Editing an antibody Fv against a MarR family regulator

The target was a DNA-binding MarR family transcriptional regulator from Microbacterium, or possibly one domain of it.

Target sequence: MVTPVARDKELSKALFGSSHMHAVIVAISDIDSDDFSAPQIMELTGLAASSVHTLITRLLRAGLIAKSGGLPGERTILYRREETNALEALARLGVRVAT

Starting Fv, with heavy (HC) and light (LC) chains each numbered sequentially: VH: QVQLQQSGADLVRPGASVKLSCTASGFSISYRAMHWVKQRPEQGLEWIGRIFPVLGEIKYAPKFQDKATLTADTSSNTAYLQLSSLTSEDTAVYYCGRGNSPESWGQGTTLTVSS VL: DIVMTQSQKLMSTSVGDRVSITCKASQIIDIYLAWYQQKPGQSPKPLIYLASRRHTGVPDRFTGSGSGTDFTLTINNVQSDDLADYFCLQYLQSPYTFGAGTKLELK

Backbone model:
């Protein structure tokens, strides 16, 4: 029997070429504020920094997110959603048991 | 409109268990982190834990590890907090919340544990 | 656990004043700090995220600042509607932890 987490990883691999991309997209959708950071995604997903940054780079390249300005005097890179409806739709892919 | 509707106030005896509910409308709890927070006047706000259904993730604050159980029923769009072996220290208002820090809060459920 | 300290438990102010509420983390939390407002009988209301960003609908007289371990919520031109408890929260890592709160009252 495939667990919900294992099913999600299989779906993510099939659709995005990475077993972790859907988790990153779900985490981005969970952060309601306009800006978000890689450490927030790491906290929500449990993924390593290298994995999160690789997947963020793909989302940047796809135009789904973009860098927003950093805070004055702060080194943390912030991102914003460029395609909020698309990201929400992608976050909902494959989930059928929520009614 | 995002709304979180919590179950009504409850009065329970020490030693019992209780299950508090938080029903969401305007979004699916499957894709959102759902938090529980305890509030007592002298203790302030205490984060109990978080459940993130699609990720299969549940985290608890250490002090609630043996007290609280978080579950979610995605078919009814309801998150649950179960509290076991109740004592007077469990008398509090309990909030559910959505989002990463969280950003949307339920109205709170008052739990009173009294002999 | 990361301890969040709000050194002022009670602050008295007048309408039109500027007040600053402080919050200190026991270790570096970068910018992962939120501020909440709570009135008696109500749920906490989010004010600030990522230390300095206002949530939608929050008046611009509320300003958050700081990073690392030292954070400040500044309320300019205090209104009677601003009388409430104010809490900070760190959300860099679980367990998420709140400050004990600062009560703002009119003198």

All structures and binding effects described here are computed estimates that would need experimental confirmation.

1. With HC A33P, the modelled complex seemed far more loosely bound than the starting design, which remained the incumbent. The backbone of HC A33, in CDR-H1, had hydrogen-bonded to target D30, and the variant could not be placed reliably. Proline lacks an amide hydrogen and restricts the backbone, so it probably disrupted this bond.

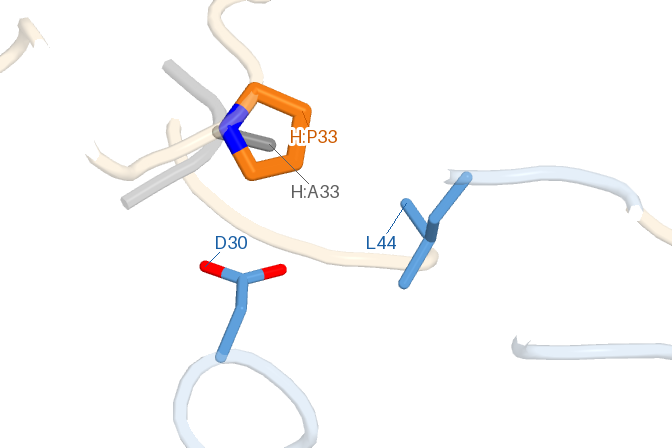
HC A33P is shown with target D30 and L44, with the old side chain gray, the new one orange and target residues blue. Here and below, any dashes link polar atoms that lie close in one sampled model; the description keeps to bonds found in a majority of the models.

2. The candidate carrying HC R98N, LC D30Y and LC S94H was predicted to bind far less tightly than the incumbent and was dropped. HC R98 in CDR-H3 had formed a salt bridge with target D32, LC D30 had hydrogen-bonded to target T76, and LC S94 had grazed target E43. No dependable binding geometry emerged. Removing a positive charge beside an aspartate was a plausible cause, although the edits were not separated.

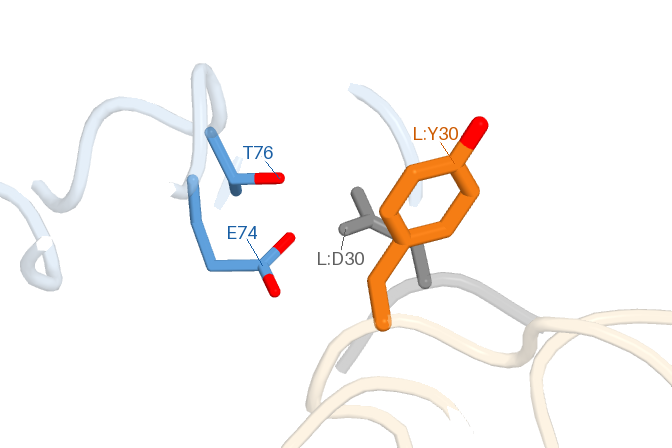
LC D30Y is shown with target E74 and T76.

3. For LC Y49F with LC L92I, predicted binding was severely impaired, and the incumbent stood. The framework residue LC Y49 had rested against target S33 and hydrogen-bonded to the backbone of target D34, while LC L92 had only brushed target E43. The variant's position was uncertain, and these modest contacts did not explain so large a loss from conservative edits.

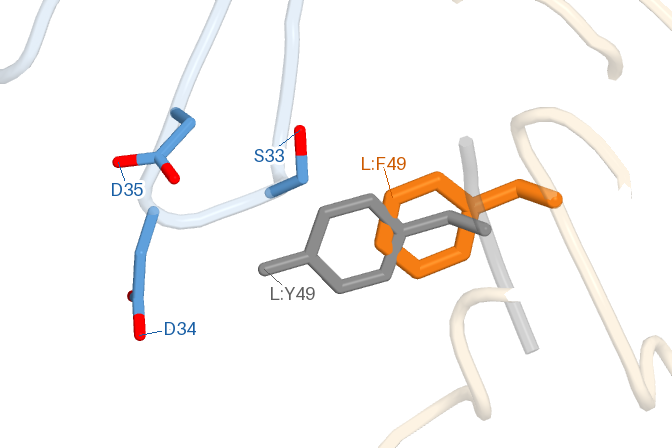
LC Y49F is shown with target S33, D34 and D35.

4. After HC A33S, predicted affinity improved, and this candidate became the incumbent. Serine kept the backbone hydrogen bond to target D30 and added a bond from its side chain. A small hydroxyl donor suits a nearby carboxylate, which probably accounted for the gain.

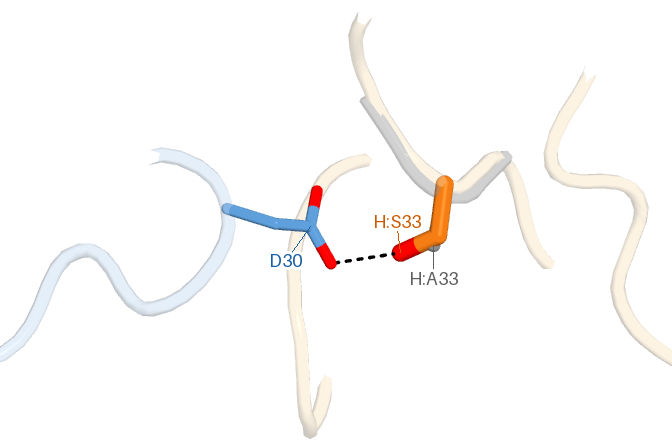
HC A33S is shown with target D30.

5. With HC Y31F, LC L50A and LC S52R, the modelled complex seemed more loosely bound, and the edits were discarded. HC F31 extended the tyrosine's contact with target R92 to V26, A91 and V95. LC R52 lay against target L71, which serine had scarcely reached, and hydrogen-bonded to the backbone of target P72. However, LC A50 lost the leucine's contact with target D35, and LC Y32 no longer leaned on target S37. These light-chain losses may have outweighed the additions.

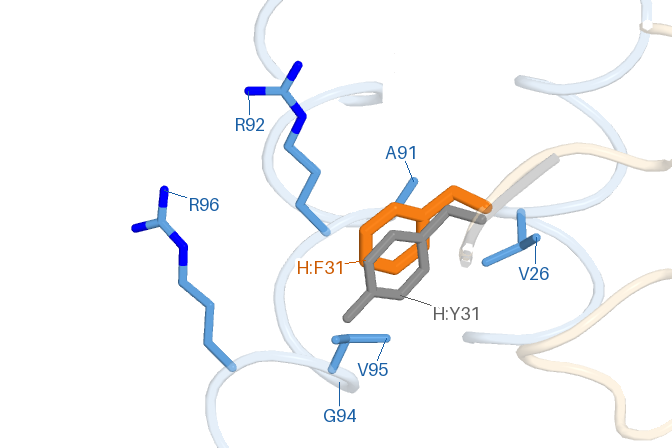
HC Y31F is shown with target V26, A91, R92, G94, V95 and R96.

6. The candidate combining HC R50A, HC G99K and LC Y96N was predicted to bind far less tightly and was rejected. HC R50 had held target E43 through a salt bridge and a bond to its backbone, and LC Y96 had hydrogen-bonded to the same glutamate. Neither shorter replacement kept a stable contact. HC K99 pressed against target D30 and D32, where glycine had only skimmed the former. The antibody shifted, and despite new bonds from HC Y31 and K59, HC N100 lost target I31, Q40 and L44. Both stripping the glutamate's partners and crowding CDR-H3 could have contributed.

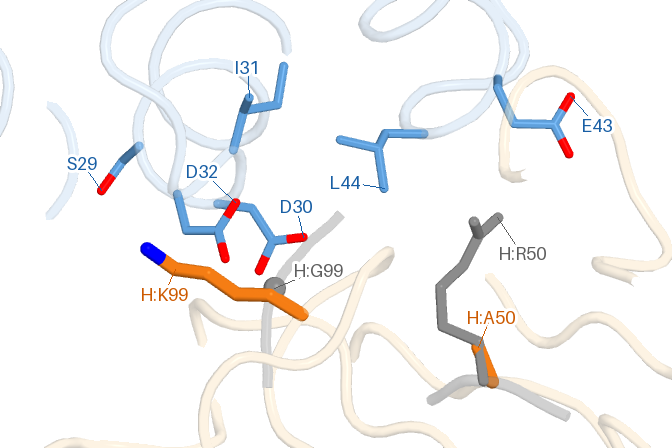
HC G99K and HC R50A are shown with target S29, D30, I31, D32, E43 and L44.

7. For HC N100H with LC Y32S, predicted binding was improved, and both edits entered the incumbent. In CDR-H3, histidine retained the asparagine's contacts with target I31 and L44 and its hydrogen bond to target Q40, while its backbone now bonded to target D30. LC S32 gave up the tyrosine's contacts with target S37 and Q40 and only grazed P39. HC E103 gained hydrogen bonds to target D32 and S33. CDR-H3 may thus have seated more closely, though neither edit could be credited alone.

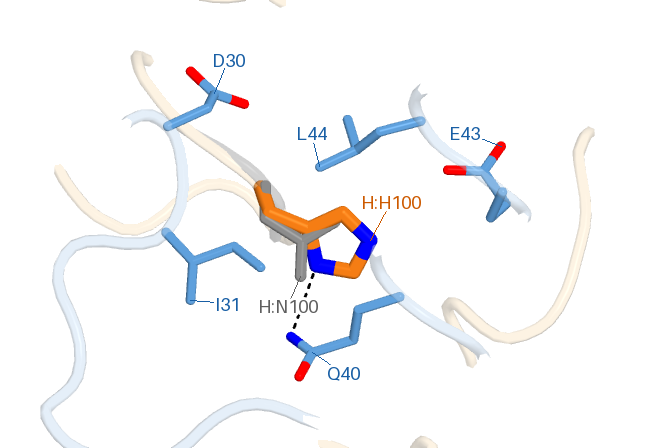
HC N100H is shown with target D30, I31, Q40, E43 and L44.

8. After HC Y31F and LC S52P, predicted affinity was essentially unchanged, so the incumbent was kept. Phenylalanine added target A91 and V95 to the existing contact with R92, and proline settled against target L71. HC R32 gained a salt bridge with target D32, while HC E103 and LC R53 lost hydrogen bonds to target S33 and G69, respectively. The gains and losses apparently balanced.

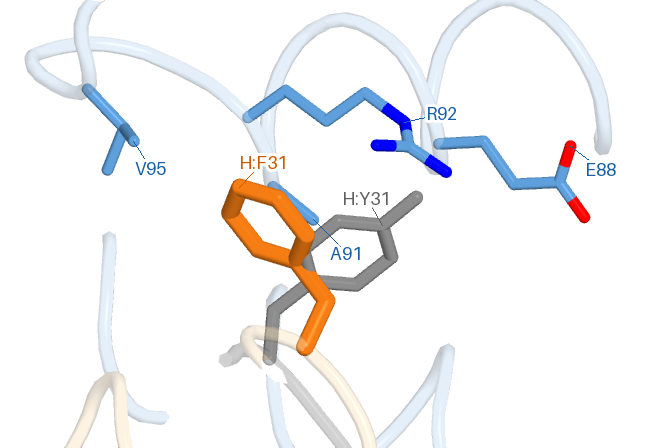
HC Y31F is shown with target E88, A91, R92 and V95.

9. With HC Y31F alone, the modelled complex seemed about as tightly bound, and the edit was not retained. The ring still lay against target R92 and now touched target V95, as did HC S30. The tyrosine hydroxyl therefore appeared dispensable, which suggested that the loss in candidate 5 had arisen from its light-chain edits.

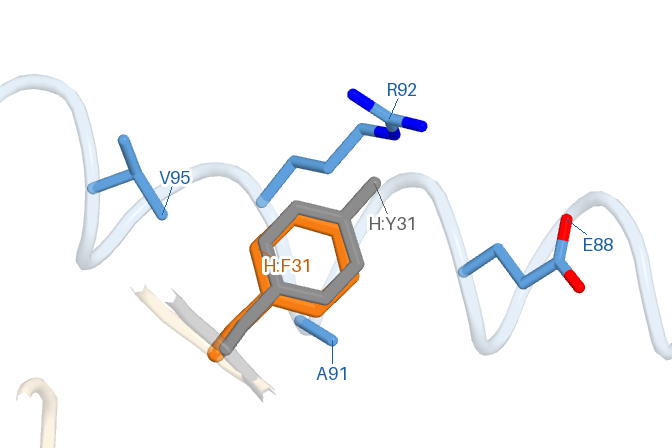
HC Y31F is shown with target E88, A91, R92 and V95.

10. The candidate with HC S33P and HC E103D was predicted to bind far less tightly and was set aside. HC S33 had bonded to target D30 through both backbone and side chain, and HC E103 had bonded to target D32 and S33 despite the aspartate's like charge. No trustworthy arrangement was found for the variant. Proline alone had behaved similarly in candidate 1, making it the likelier cause and leaving the effect of HC E103D unknown.

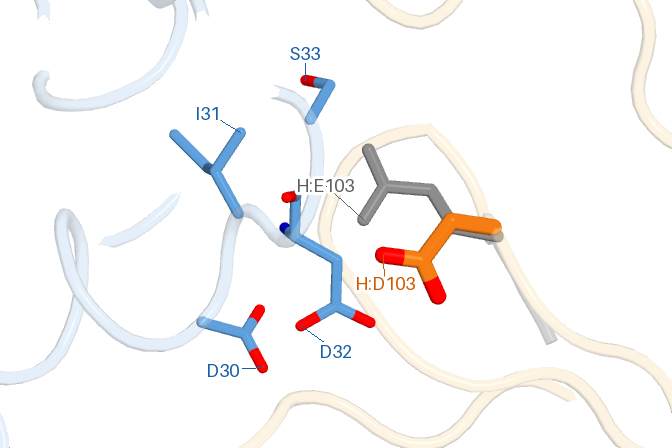
HC E103D is shown with target D30, I31, D32 and S33, with the variant laid onto the earlier design's pose.

11. For HC G99K alone, predicted binding was severely impaired, and glycine was retained. Glycine had made only glancing contact with target D30, whereas lysine lay against it, formed a salt bridge with target D32 and bonded to the backbone of target S29. HC E103 lost a hydrogen bond to target S33, but the contacts otherwise looked favorable and did not explain the outcome. As perhaps in candidate 6, CDR-H3 may have needed glycine's small size or backbone freedom.

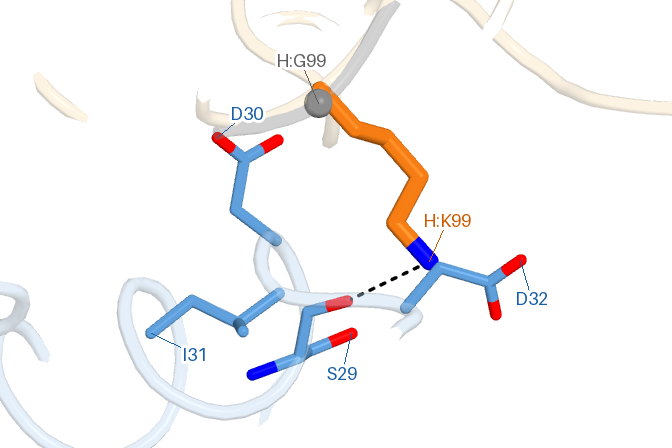
HC G99K is shown with target S29, D30, I31 and D32.

12. After HC Y31H and LC S94V, predicted affinity was about the same, and the incumbent stayed. Histidine rested on target R92 as tyrosine had, and valine, like serine, scarcely reached target E43. HC R32 gained a salt bridge with target D32, while HC K59 lost its own with target E43. HC position 31 thus seemed to accept several flat rings.

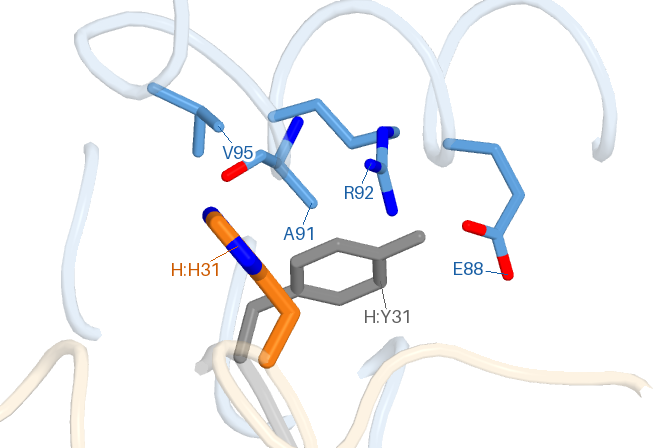
HC Y31H is shown with target E88, A91, R92 and V95.

13. With HC S30Y, HC P53L and HC S101V, the modelled complex seemed more tightly bound, and all were carried forward. HC Y30 lay against target V95, which serine had only brushed. HC position 53 made no lasting contact before or after, and HC V101 just reached target Q40. HC R32 gained a salt bridge and a backbone hydrogen bond with target D30, although HC E103 lost bonds to target D32 and S33. Better hydrophobic cover and a repositioned arginine were both plausible explanations, with no single edit isolated.

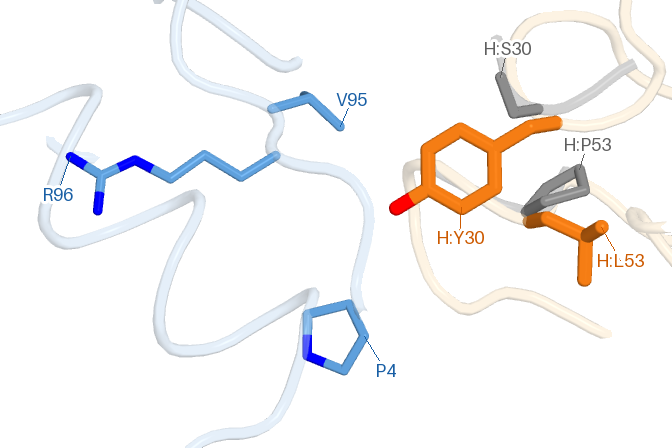
HC S30Y and HC P53L are shown with target P4, V95 and R96.

14. The candidate bearing HC S33Y and HC H100W was predicted to bind far less tightly and was dropped. Tyrosine touched target D30 and L44, and tryptophan spread to target A27, F36 and I41, each finding a target backbone bond. Yet the hydrogen bonds of the old residues to target D30 vanished, as did the histidine's to target Q40 and E43. HC R32 also lost its salt bridge with target D32. The bulky rings probably displaced a polar network that their added surface could not replace.

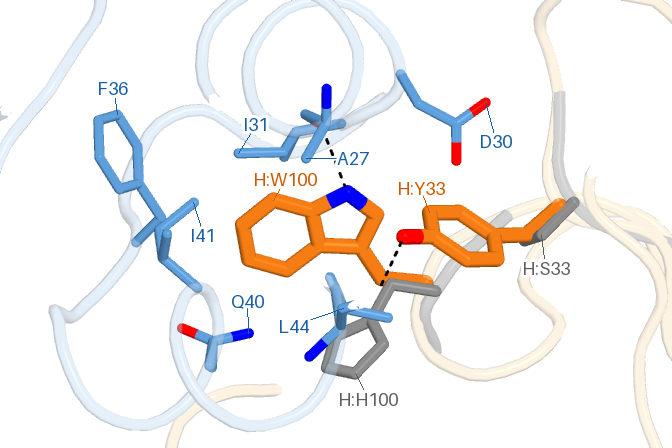
HC H100W and HC S33Y are shown with target A27, D30, I31, F36, Q40, I41 and L44.

15. For LC Y49N, predicted binding was essentially unchanged, and tyrosine was kept. Asparagine hydrogen-bonded to target S33, replacing the ring's contacts with target S33 and D35 and its bond to the latter's backbone. HC H100 lost contact with target I31, and HC E103 its bond to target S33. The ring was apparently not essential, and a polar group may have sufficed, although the loss in candidate 3 could also have come from LC L92I.

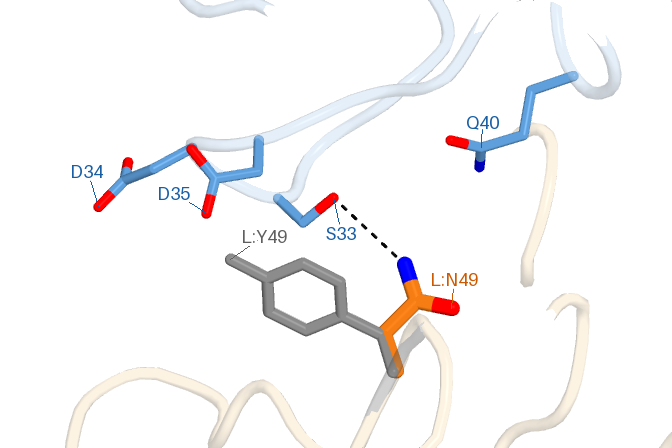
LC Y49N is shown with target S33, D34, D35 and Q40.

The best design overall was candidate 13, carrying HC S30Y, A33S, P53L, N100H and S101V with LC Y32S. It was predicted to bind far more tightly than the starting Fv, through a confidently modelled interface.

Final sequence: VH: QVQLQQSGADLVRPGASVKLSCTASGFSIYYRSMHWVKQRPEQGLEWIGRIFLVLGEIKYAPKFQDKATLTADTSSNTAYLQLSSLTSEDTAVYYCGRGHVPESWGQGTTLTVSS VL: DIVMTQSQKLMSTSVGDRVSITCKASQIIDISLAWYQQKPGQSPKPLIYLASRRHTGVPDRFTGSGSGTDFTLTINNVQSDDLADYFCLQYLQSPYTFGAGTKLELK

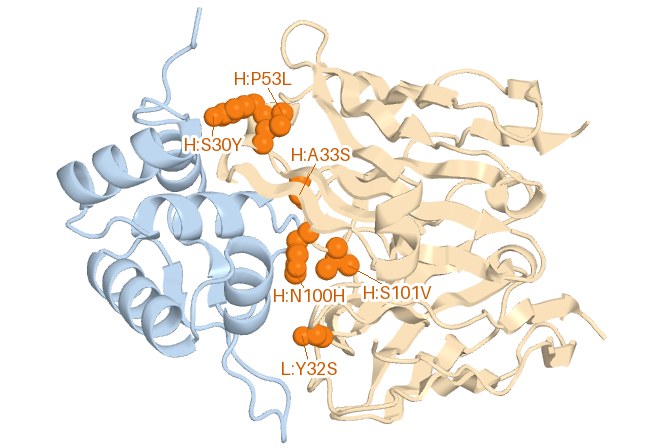
The whole final complex is shown with the target pale blue, the binder pale orange and side chains that differ from the start as orange spheres.

Taken together, the predictions favored a binder that met this target's acidic residues with positive charges and compact hydrogen-bond donors. Target D30 was central, engaged by arginine at HC 32, serine at HC 33 and the backbone of HC H100, whose ring also reached target Q40. Target D32 paired with HC R32 and R98, target E43 with HC R50, HC K59 and LC Y96, and target D35 and E74 with LC R53. Several of these partners were edited only in combination or not at all, so their individual worth remained uncertain.

Around this polar core, the favored design placed hydrophobic side chains at HC 52, 54 and 55 over the helical face around target V26, rings at HC 30 and 31 by target V95 and R92, and leucine at LC 50 beside target D35 and F36. HC 31 tolerated tyrosine, phenylalanine or histidine, and LC 49 tyrosine or asparagine. The predictions argued against proline at HC 33, lysine in place of HC G99, large aromatics at HC 33 and 100 together, and combinations that removed the arginines facing target D32 or E43.